A binder for this site on a HigB family toxin, from a type II toxin-antitoxin system, faces a mixed chemical problem. Aromatic and aliphatic side chains lie exposed on the target's strands and a neighbouring helix, with arginines and lysines close around them. The binder has to cover the greasy patch without cutting those positive charges off from water and leaving them unpaired.

The target sequence is: MRIVSHRKLKEFYETKGYEDSRIALERWYDIAEKAEWKNLSDIKVDFLSVDYVGNQHYVFNIRGNNYRLVVVVKFTIGYVFIRWVGTHKDYDKIDCSTI

The starting design, an 85-residue minibinder, is: QNLAGASLEEMERAFAAEFEEYIRTGNISRIQRFIRENARYVRSPREQRRILEAMEASVRDPENHEDSFAEAFELLIDEHERANQ

In silico complex, binder last:
Amino acid sequence: MRIVSHRKLKEFYETKGYEDSRIALERWYDIAEKAEWKNLSDIKVDFLSVDYVGNQHYVFNIRGNNYRLVVVVKFTIGYVFIRWVGTHKDYDKIDCSTI
Amino acid sequence: QNLAGASLEEMERAFAAEFEEYIRTGNISRIQRFIRENARYVRSPREQRRILEAMEASVRDPENHEDSFAEAFELLIDEHERANQ
């Protein structure tokens, strides 16, 4: 997949207190960049716990349940847009289907 | 500009030029109008991907413009899908 953008991940794990997300986010990025996902079932092969939350939004668990990653996936063109990354606690405060 | 009958190379250059102008000026309305008028002439998802790559390559400091990239790229993708419904 073409991912826009790695910078959102880097800014998050370079934030004080979130350094332990780096390895898991970089692993997610490496897997997703090499993947050719055509549907949710293809994503679930790589990331079993991925959730579809509507409006082309998908939510990943990063480093177990510590972090959430919210993306938009455009399957036809093979693009992933990173919309939000944060703690599972902060995830409860957002509208994940519209962010 | 109307891209009816344009080659892929001509479309790449035109979209890249409009994207470069958007990055330079911040004029979102101009590039939105250009995309809405011309997304229908992109013939396949492969051609669309080539055009998106050409737009990205037109910018010297892509790291400083990632939100602008996302906005323009999602619009092009969505307008192409709408035009092919």

All structures and binding effects described here are computed predictions, and none has been measured.

At the start, binder helix 3 rests Q48 against target I77, sets R49 and L52 against target Y79, and pairs E56 with target R2. Binder helix 4 lays F73 and I77 over target Y79 and F81. Its E63 and E66 meet target R7 and S5, while its E74 and D78 form salt bridges with target R83 and K74. Both chains have an I77, so the distinction needs watching. Substitutions are always in the binder, and each design is built on the running best and compared with it.

The first design, V42->I + Q48->M + E66->D + A70->S, is predicted to boost binding. Binder M48 keeps the contact with target I77, and methionine is plausibly a better neighbour for isoleucine than a polar amide is. The shorter D66 retains the hydrogen bond to target S5 but stops leaning on target R7. Binder S70, like the alanine, only grazes target V4 and F81, and loop position 42 stays out of the interface. Binder I77 loses contact with target Y79. The credit cannot be divided, and all four substitutions carry forward.

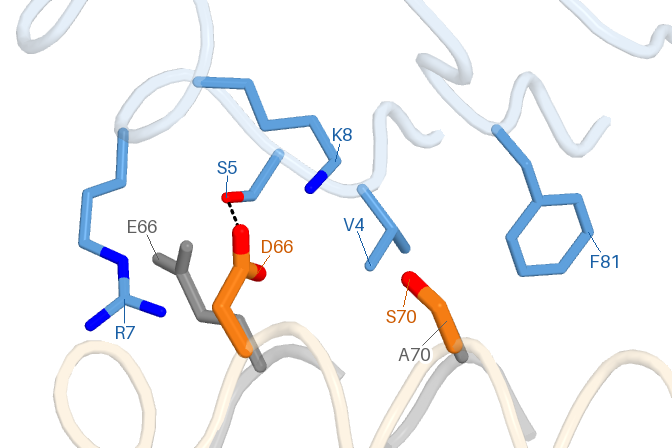
E66->D and A70->S are shown near target V4, S5, R7, K8 and F81, with old side chains gray, new ones orange and target residues blue. Only one of the repeated predictions is pictured each time, with dashes for its possible hydrogen bonds; only those that persist from model to model count as bonds in the text.

With N64->E + H80->W, the modelled interface improves. Binder H80 has no lasting partner, whereas the tryptophan reaches from helix 4 onto target T76 and I77, probably burying more nonpolar surface under its broad ring. Binder E64 only brushes target R7, as the asparagine does, though its charge may suit that neighbourhood. Binder D66 gains a salt bridge with target R7, and binder E81 loses one with target K74. This becomes the running best.

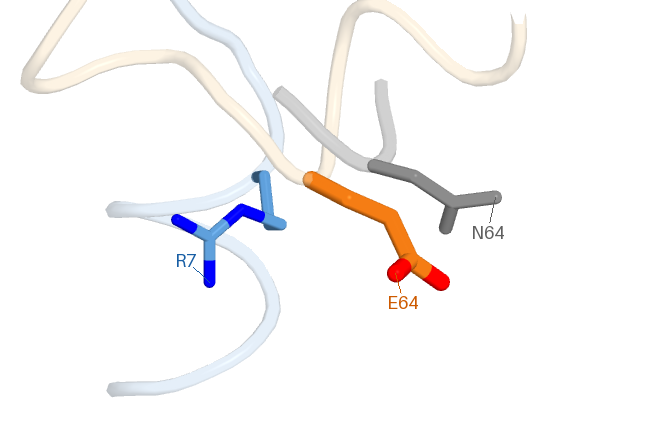
N64->E is shown beside target R7.

The design E63->D + S70->D ranks much lower. Binder E63 lies against target R7 and makes hydrogen bonds involving the backbone, but the shorter aspartate hardly reaches that arginine. Binder D70 gains a salt bridge with target K8 and firmer contact with target F81, while binder R49 leaves target Y79. The new ion pair apparently cannot repay the loosened hold on the arginine, the cost of dehydrating a carboxylate beside a ring, or both.

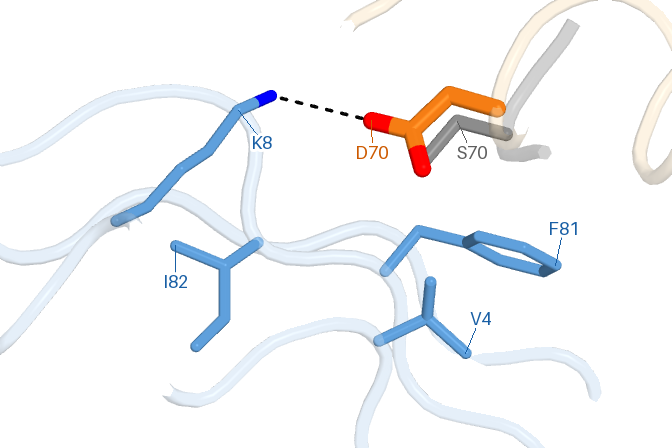
S70->D is shown among target V4, K8, F81 and I82.

Next, D67->E + D78->I is predicted to diminish binding. Either acid at binder position 67 pairs with target K8. Isoleucine at binder position 78, however, gives up the salt bridge with target K74 and scarcely meets the lysine, which makes it the likelier culprit even though binder E81 takes over the pairing. Binder P45 and R49 also lose touch with target T76 and Y79, respectively.

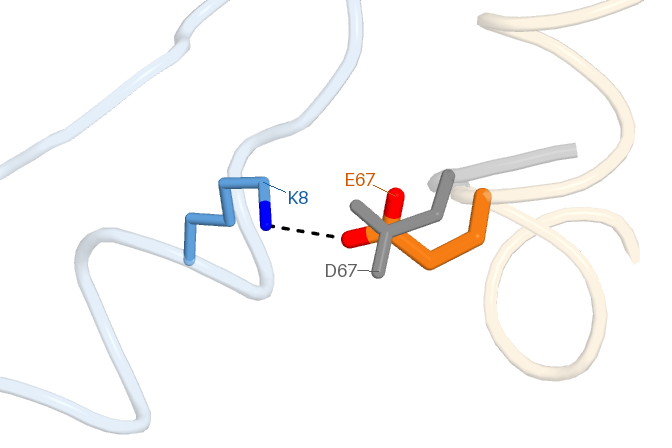
D67->E is shown next to target K8.

Under L52->V + S70->E, the modelled interface deteriorates sharply. Binder V52 keeps the leucine's contact with target Y79 and adds target I77. Binder E70 bridges to target K8 and R83 and lies against target F81, and binder E81 gains a hydrogen bond to target T76. These added contacts do not explain the result. Possible hidden costs are partial burial of the new charge and valine's lower preference for a helix.

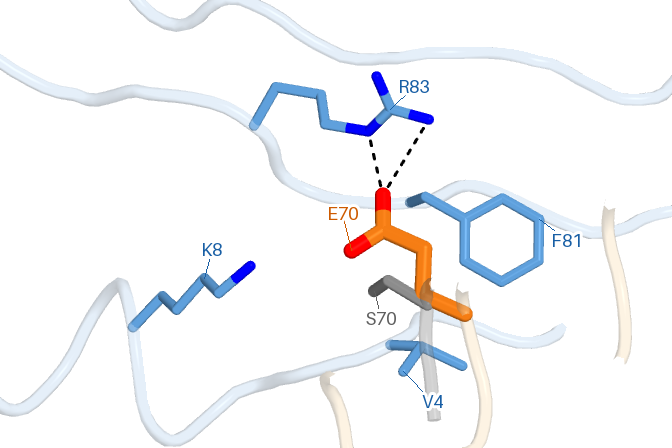
S70->E is shown with target V4, K8, F81 and R83.

F73->R + I77->V is far inferior by the score. Binder F73 sits against target Y79 and F81, in the middle of the nonpolar patch. Arginine abandons both rings, touches target V4 and brings its positive charge close to target R2. The smaller binder V77 still meets target K74 and I77 but falls short of target F81. Salt bridges from binder D66 and D67 vanish too. Uncovering the aromatic patch while adding repulsion is a likely explanation.

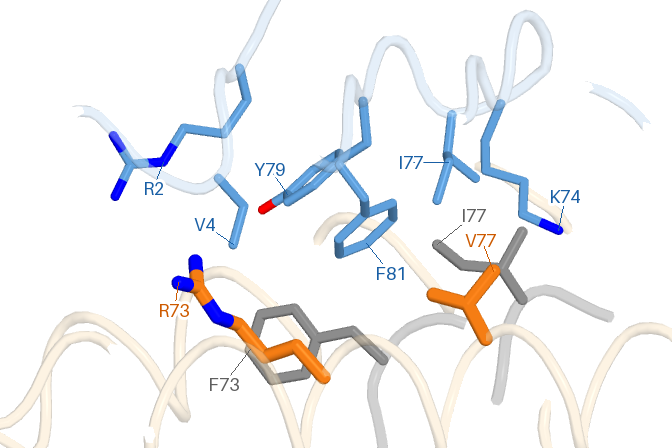
F73->R and I77->V are shown facing target R2, V4, K74, I77, Y79 and F81.

The pair D66->L + E81->W ranks far below the running best. The binder can no longer be placed reliably, so there are no new contacts to interpret. Leucine cannot reproduce the hydrogen bond to target S5 or the salt bridge with target R7 that binder D66 provides. Tryptophan also adds bulk where binder E81 only skims target Q56 and T76. Either change could be responsible.

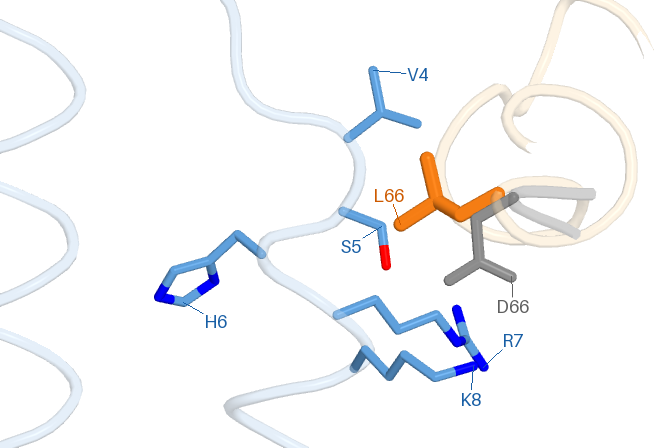
D66->L is shown near target V4, S5, H6, R7 and K8.

L52->V + E81->H is predicted to diminish binding greatly. Binder H81 turns a glancing contact with target T76 into a hydrogen bond, and binder V52 again touches target I77 and Y79. Meanwhile binder E74 and I77 both come away from target F81, although binder S70 moves onto it. This suggests that helix 4 sits less favorably across the ring, an effect felt away from either substitution.

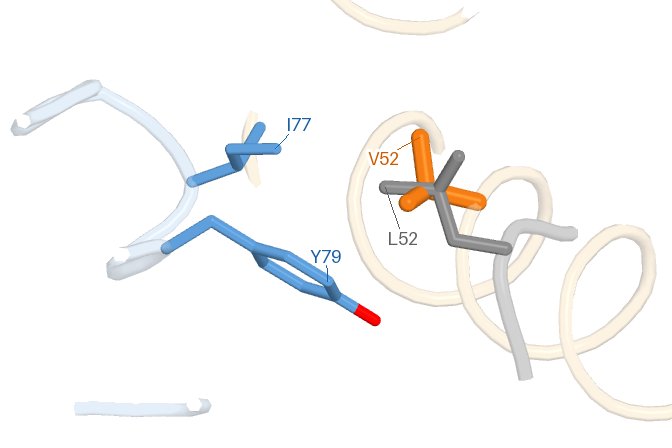
L52->V is shown beside target I77 and Y79.

With S70->D + E74->Q, the design is inferior by the score. Binder Q74 stays against target F81 but, being neutral, loses the salt bridge with target R83. Binder D70 now pairs with target R83 and K8 and contacts target F81. Elsewhere, binder E81 bridges to target K74 and binder R49 leaves target Y79. An acid one helical turn away seems not to be an equal replacement for the original.

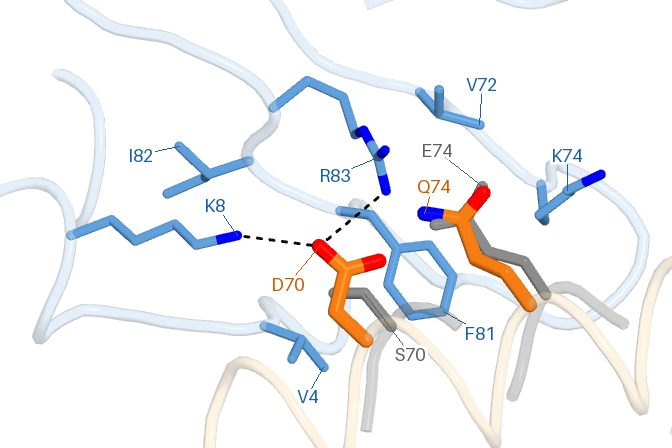
S70->D and E74->Q are shown with target residues including K8, F81 and R83.

The design E53->A + F69->L ranks higher. Alanine removes a salt bridge between binder E53 and target R2, while binder L69, like the phenylalanine, only grazes target V4. Binder S70 settles against target F81, and binder R49 loses both its contact with target Y79 and a hydrogen bond to the backbone of target I77. The contacts offer no clear reason for the gain. Alanine favors helices, and binder E56 still pairs with target R2, so the lost bridge may be dispensable. Both substitutions join the running best.

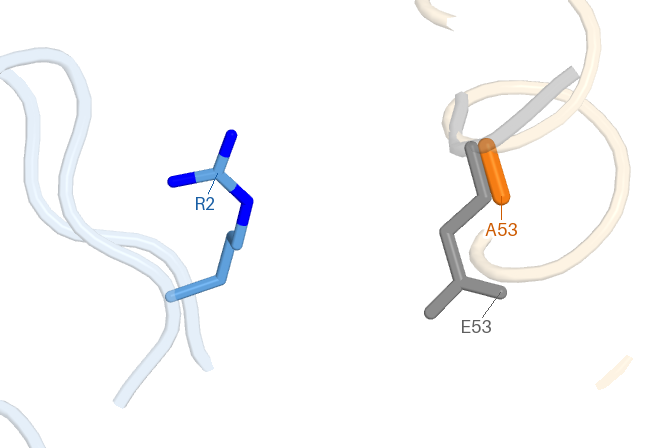
E53->A is shown next to target R2.

For R49->E + E56->Q + E63->K + E74->V, the modelled interface deteriorates severely. Binder Q56 lets go of target R2, which binder E49 picks up. Binder V74 keeps contact with target F81 but cannot pair with target R83, which instead hydrogen-bonds to binder S70. Binder K63 preserves the backbone hydrogen bond to target R7, yet places a positive side chain beside it. Binder W80 also slips off target T76. Poorer charge matching plausibly outweighs the new hydrogen bonds from binder D78 and E81.

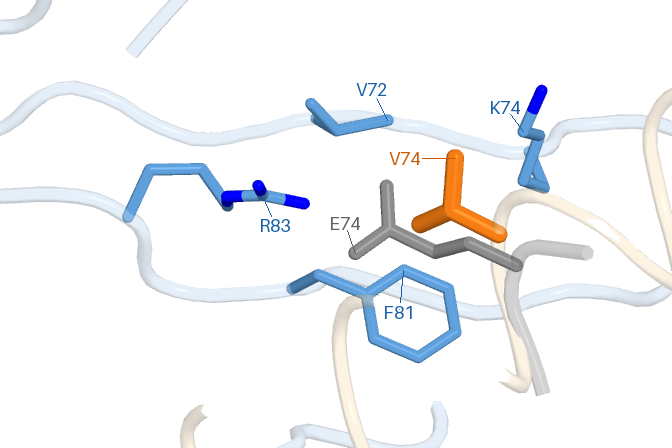
E74->V is shown among target V72, K74, F81 and R83.

D66->E + S70->Q ranks lower. The longer binder E66 reaches the backbone of target R7 but loses the salt bridge with that residue and the hydrogen bond to target S5. Binder Q70 lies against target V4 and F81 and hydrogen-bonds to target K8 and the backbone of target I82. Binder E63 loses its hydrogen bond to target R7, and binder W80 leaves target T76, so the longer side chains may unsettle both ends of helix 4.

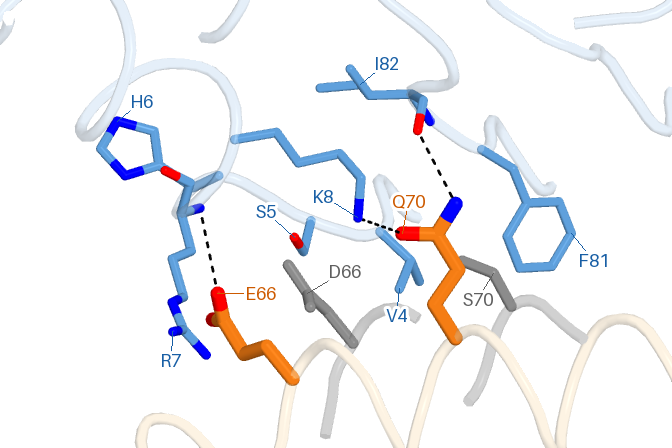
D66->E and S70->Q are shown with target residues including S5, R7, K8, F81 and I82.

The combination L52->V + E63->F is much inferior by the score. Binder F63 trades the backbone hydrogen bond to target R7 for contact with target V4 and S5, and removes a negative charge from a basic neighbourhood. Binder V52 once more touches target I77 and Y79. Since that valine has already accompanied large declines, the phenylalanine cannot be assigned the blame.

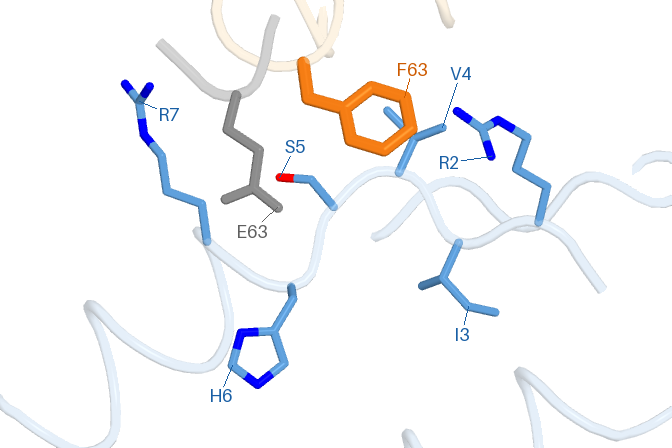
E63->F is shown along the target stretch from R2 to R7.

R49->V + D67->Q + S70->W + I77->Q is predicted to diminish binding steeply. No trustworthy bound arrangement emerges, so any explanation rests on the old contacts. Binder D67 supplies a salt bridge with target K8 that glutamine cannot make, and binder R49 and I77 both cover target I77. Making that binder isoleucine polar, and fitting a tryptophan where a serine meets target F81, could each disrupt the nonpolar centre.

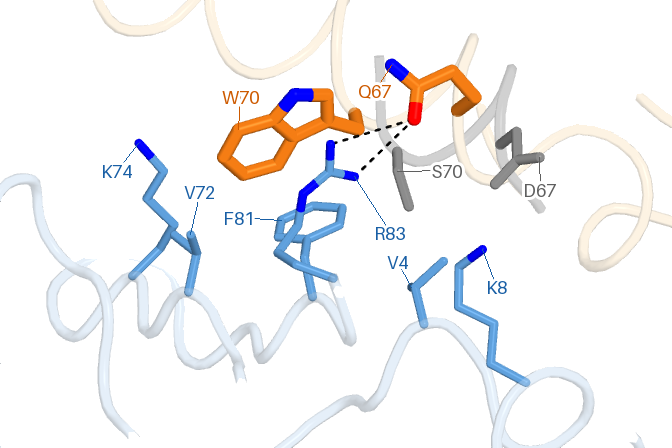
S70->W and D67->Q are shown near target V4, K8, V72, K74, F81 and R83.

With D66->E + I77->L, the design ranks far lower. Binder E66 keeps the hydrogen bond to target S5 but lies against target R7 without a salt bridge. Binder L77 meets target K74, I77 and F81, just as the isoleucine does. Binder S70 leaves target F81, and binder E81 pairs with target K74. These modest changes hardly account for so large a drop, which hints that exact side-chain shape matters.

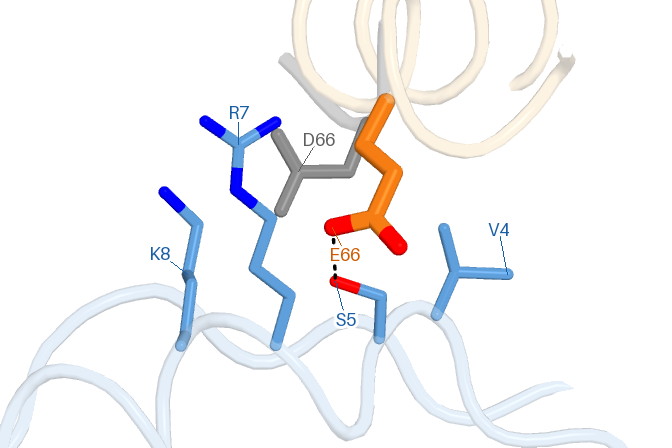
D66->E is shown beside target V4, S5, R7 and K8.

Under P45->F + L52->V, the modelled interface deteriorates markedly. Binder F45, on helix 3, makes fuller contact with target T76 than the proline does, but binder W80 loses that threonine. Binder V52 touches target I77 in place of target Y79, and binder I77 leaves target F81. New polar links, from binder E56 to target Y79 and binder D66 to target K8, apparently do not make up for the disturbed packing.

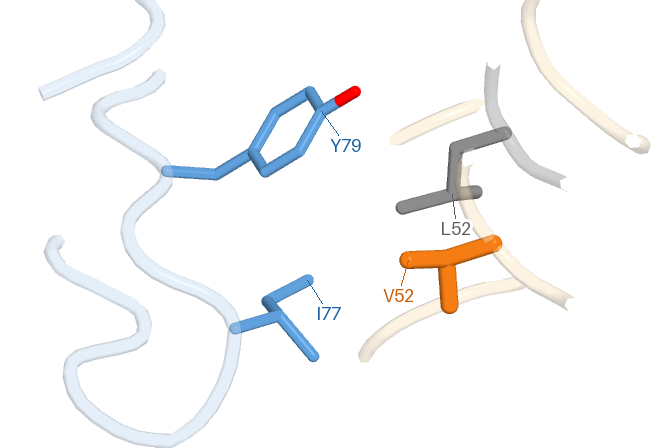
L52->V is shown with target I77 and Y79.

The overall best design carries V42->I + Q48->M + E53->A + N64->E + E66->D + F69->L + A70->S + H80->W. It ranks far higher than the start, and its interface is predicted with confidence.

Its sequence is: QNLAGASLEEMERAFAAEFEEYIRTGNISRIQRFIRENARYIRSPREMRRILAAMEASVRDPEEHDDSLSEAFELLIDEWERANQ

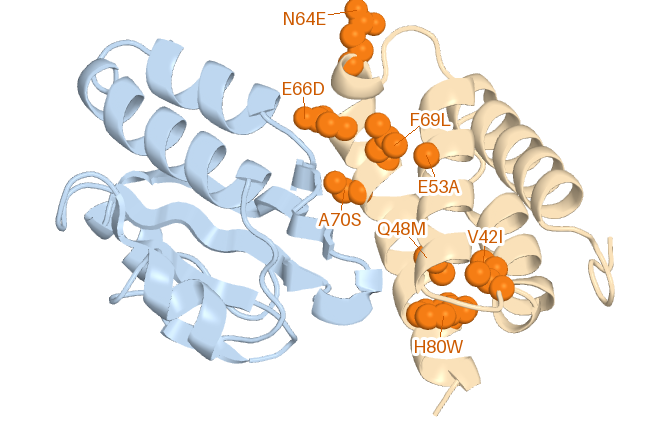
The whole final complex is shown with the target pale blue, the binder pale orange and side chains that differ from the start as orange spheres.

For this target, the predictions favor a nonpolar centre with well-placed acids around it. Binder L52, F73 and I77 cover target Y79 and F81, while binder M48, R49 and the large ring of W80 extend the cover to the target's T76 and I77. Around them, binder E56 pairs with target R2, D66 with target R7, D67 with target K8, E74 with target R83, and D78 with target K74. The short binder D66 also hydrogen-bonds to target S5, and binder E63 holds target R7 through a backbone hydrogen bond.

Because the substitutions come in groups, advice on any one position is an inference. The predictions favor keeping binder position 70 small and neutral, since every design with an acid, glutamine or tryptophan there ranks lower. They favor leucine over valine at binder position 52, phenylalanine at 73 and isoleucine at 77. They argue against neutralizing the acids at binder positions 66, 74 and 78, placing positive charge beside the target's arginines, or adding polar contacts at the expense of a close fit over its aromatic patch.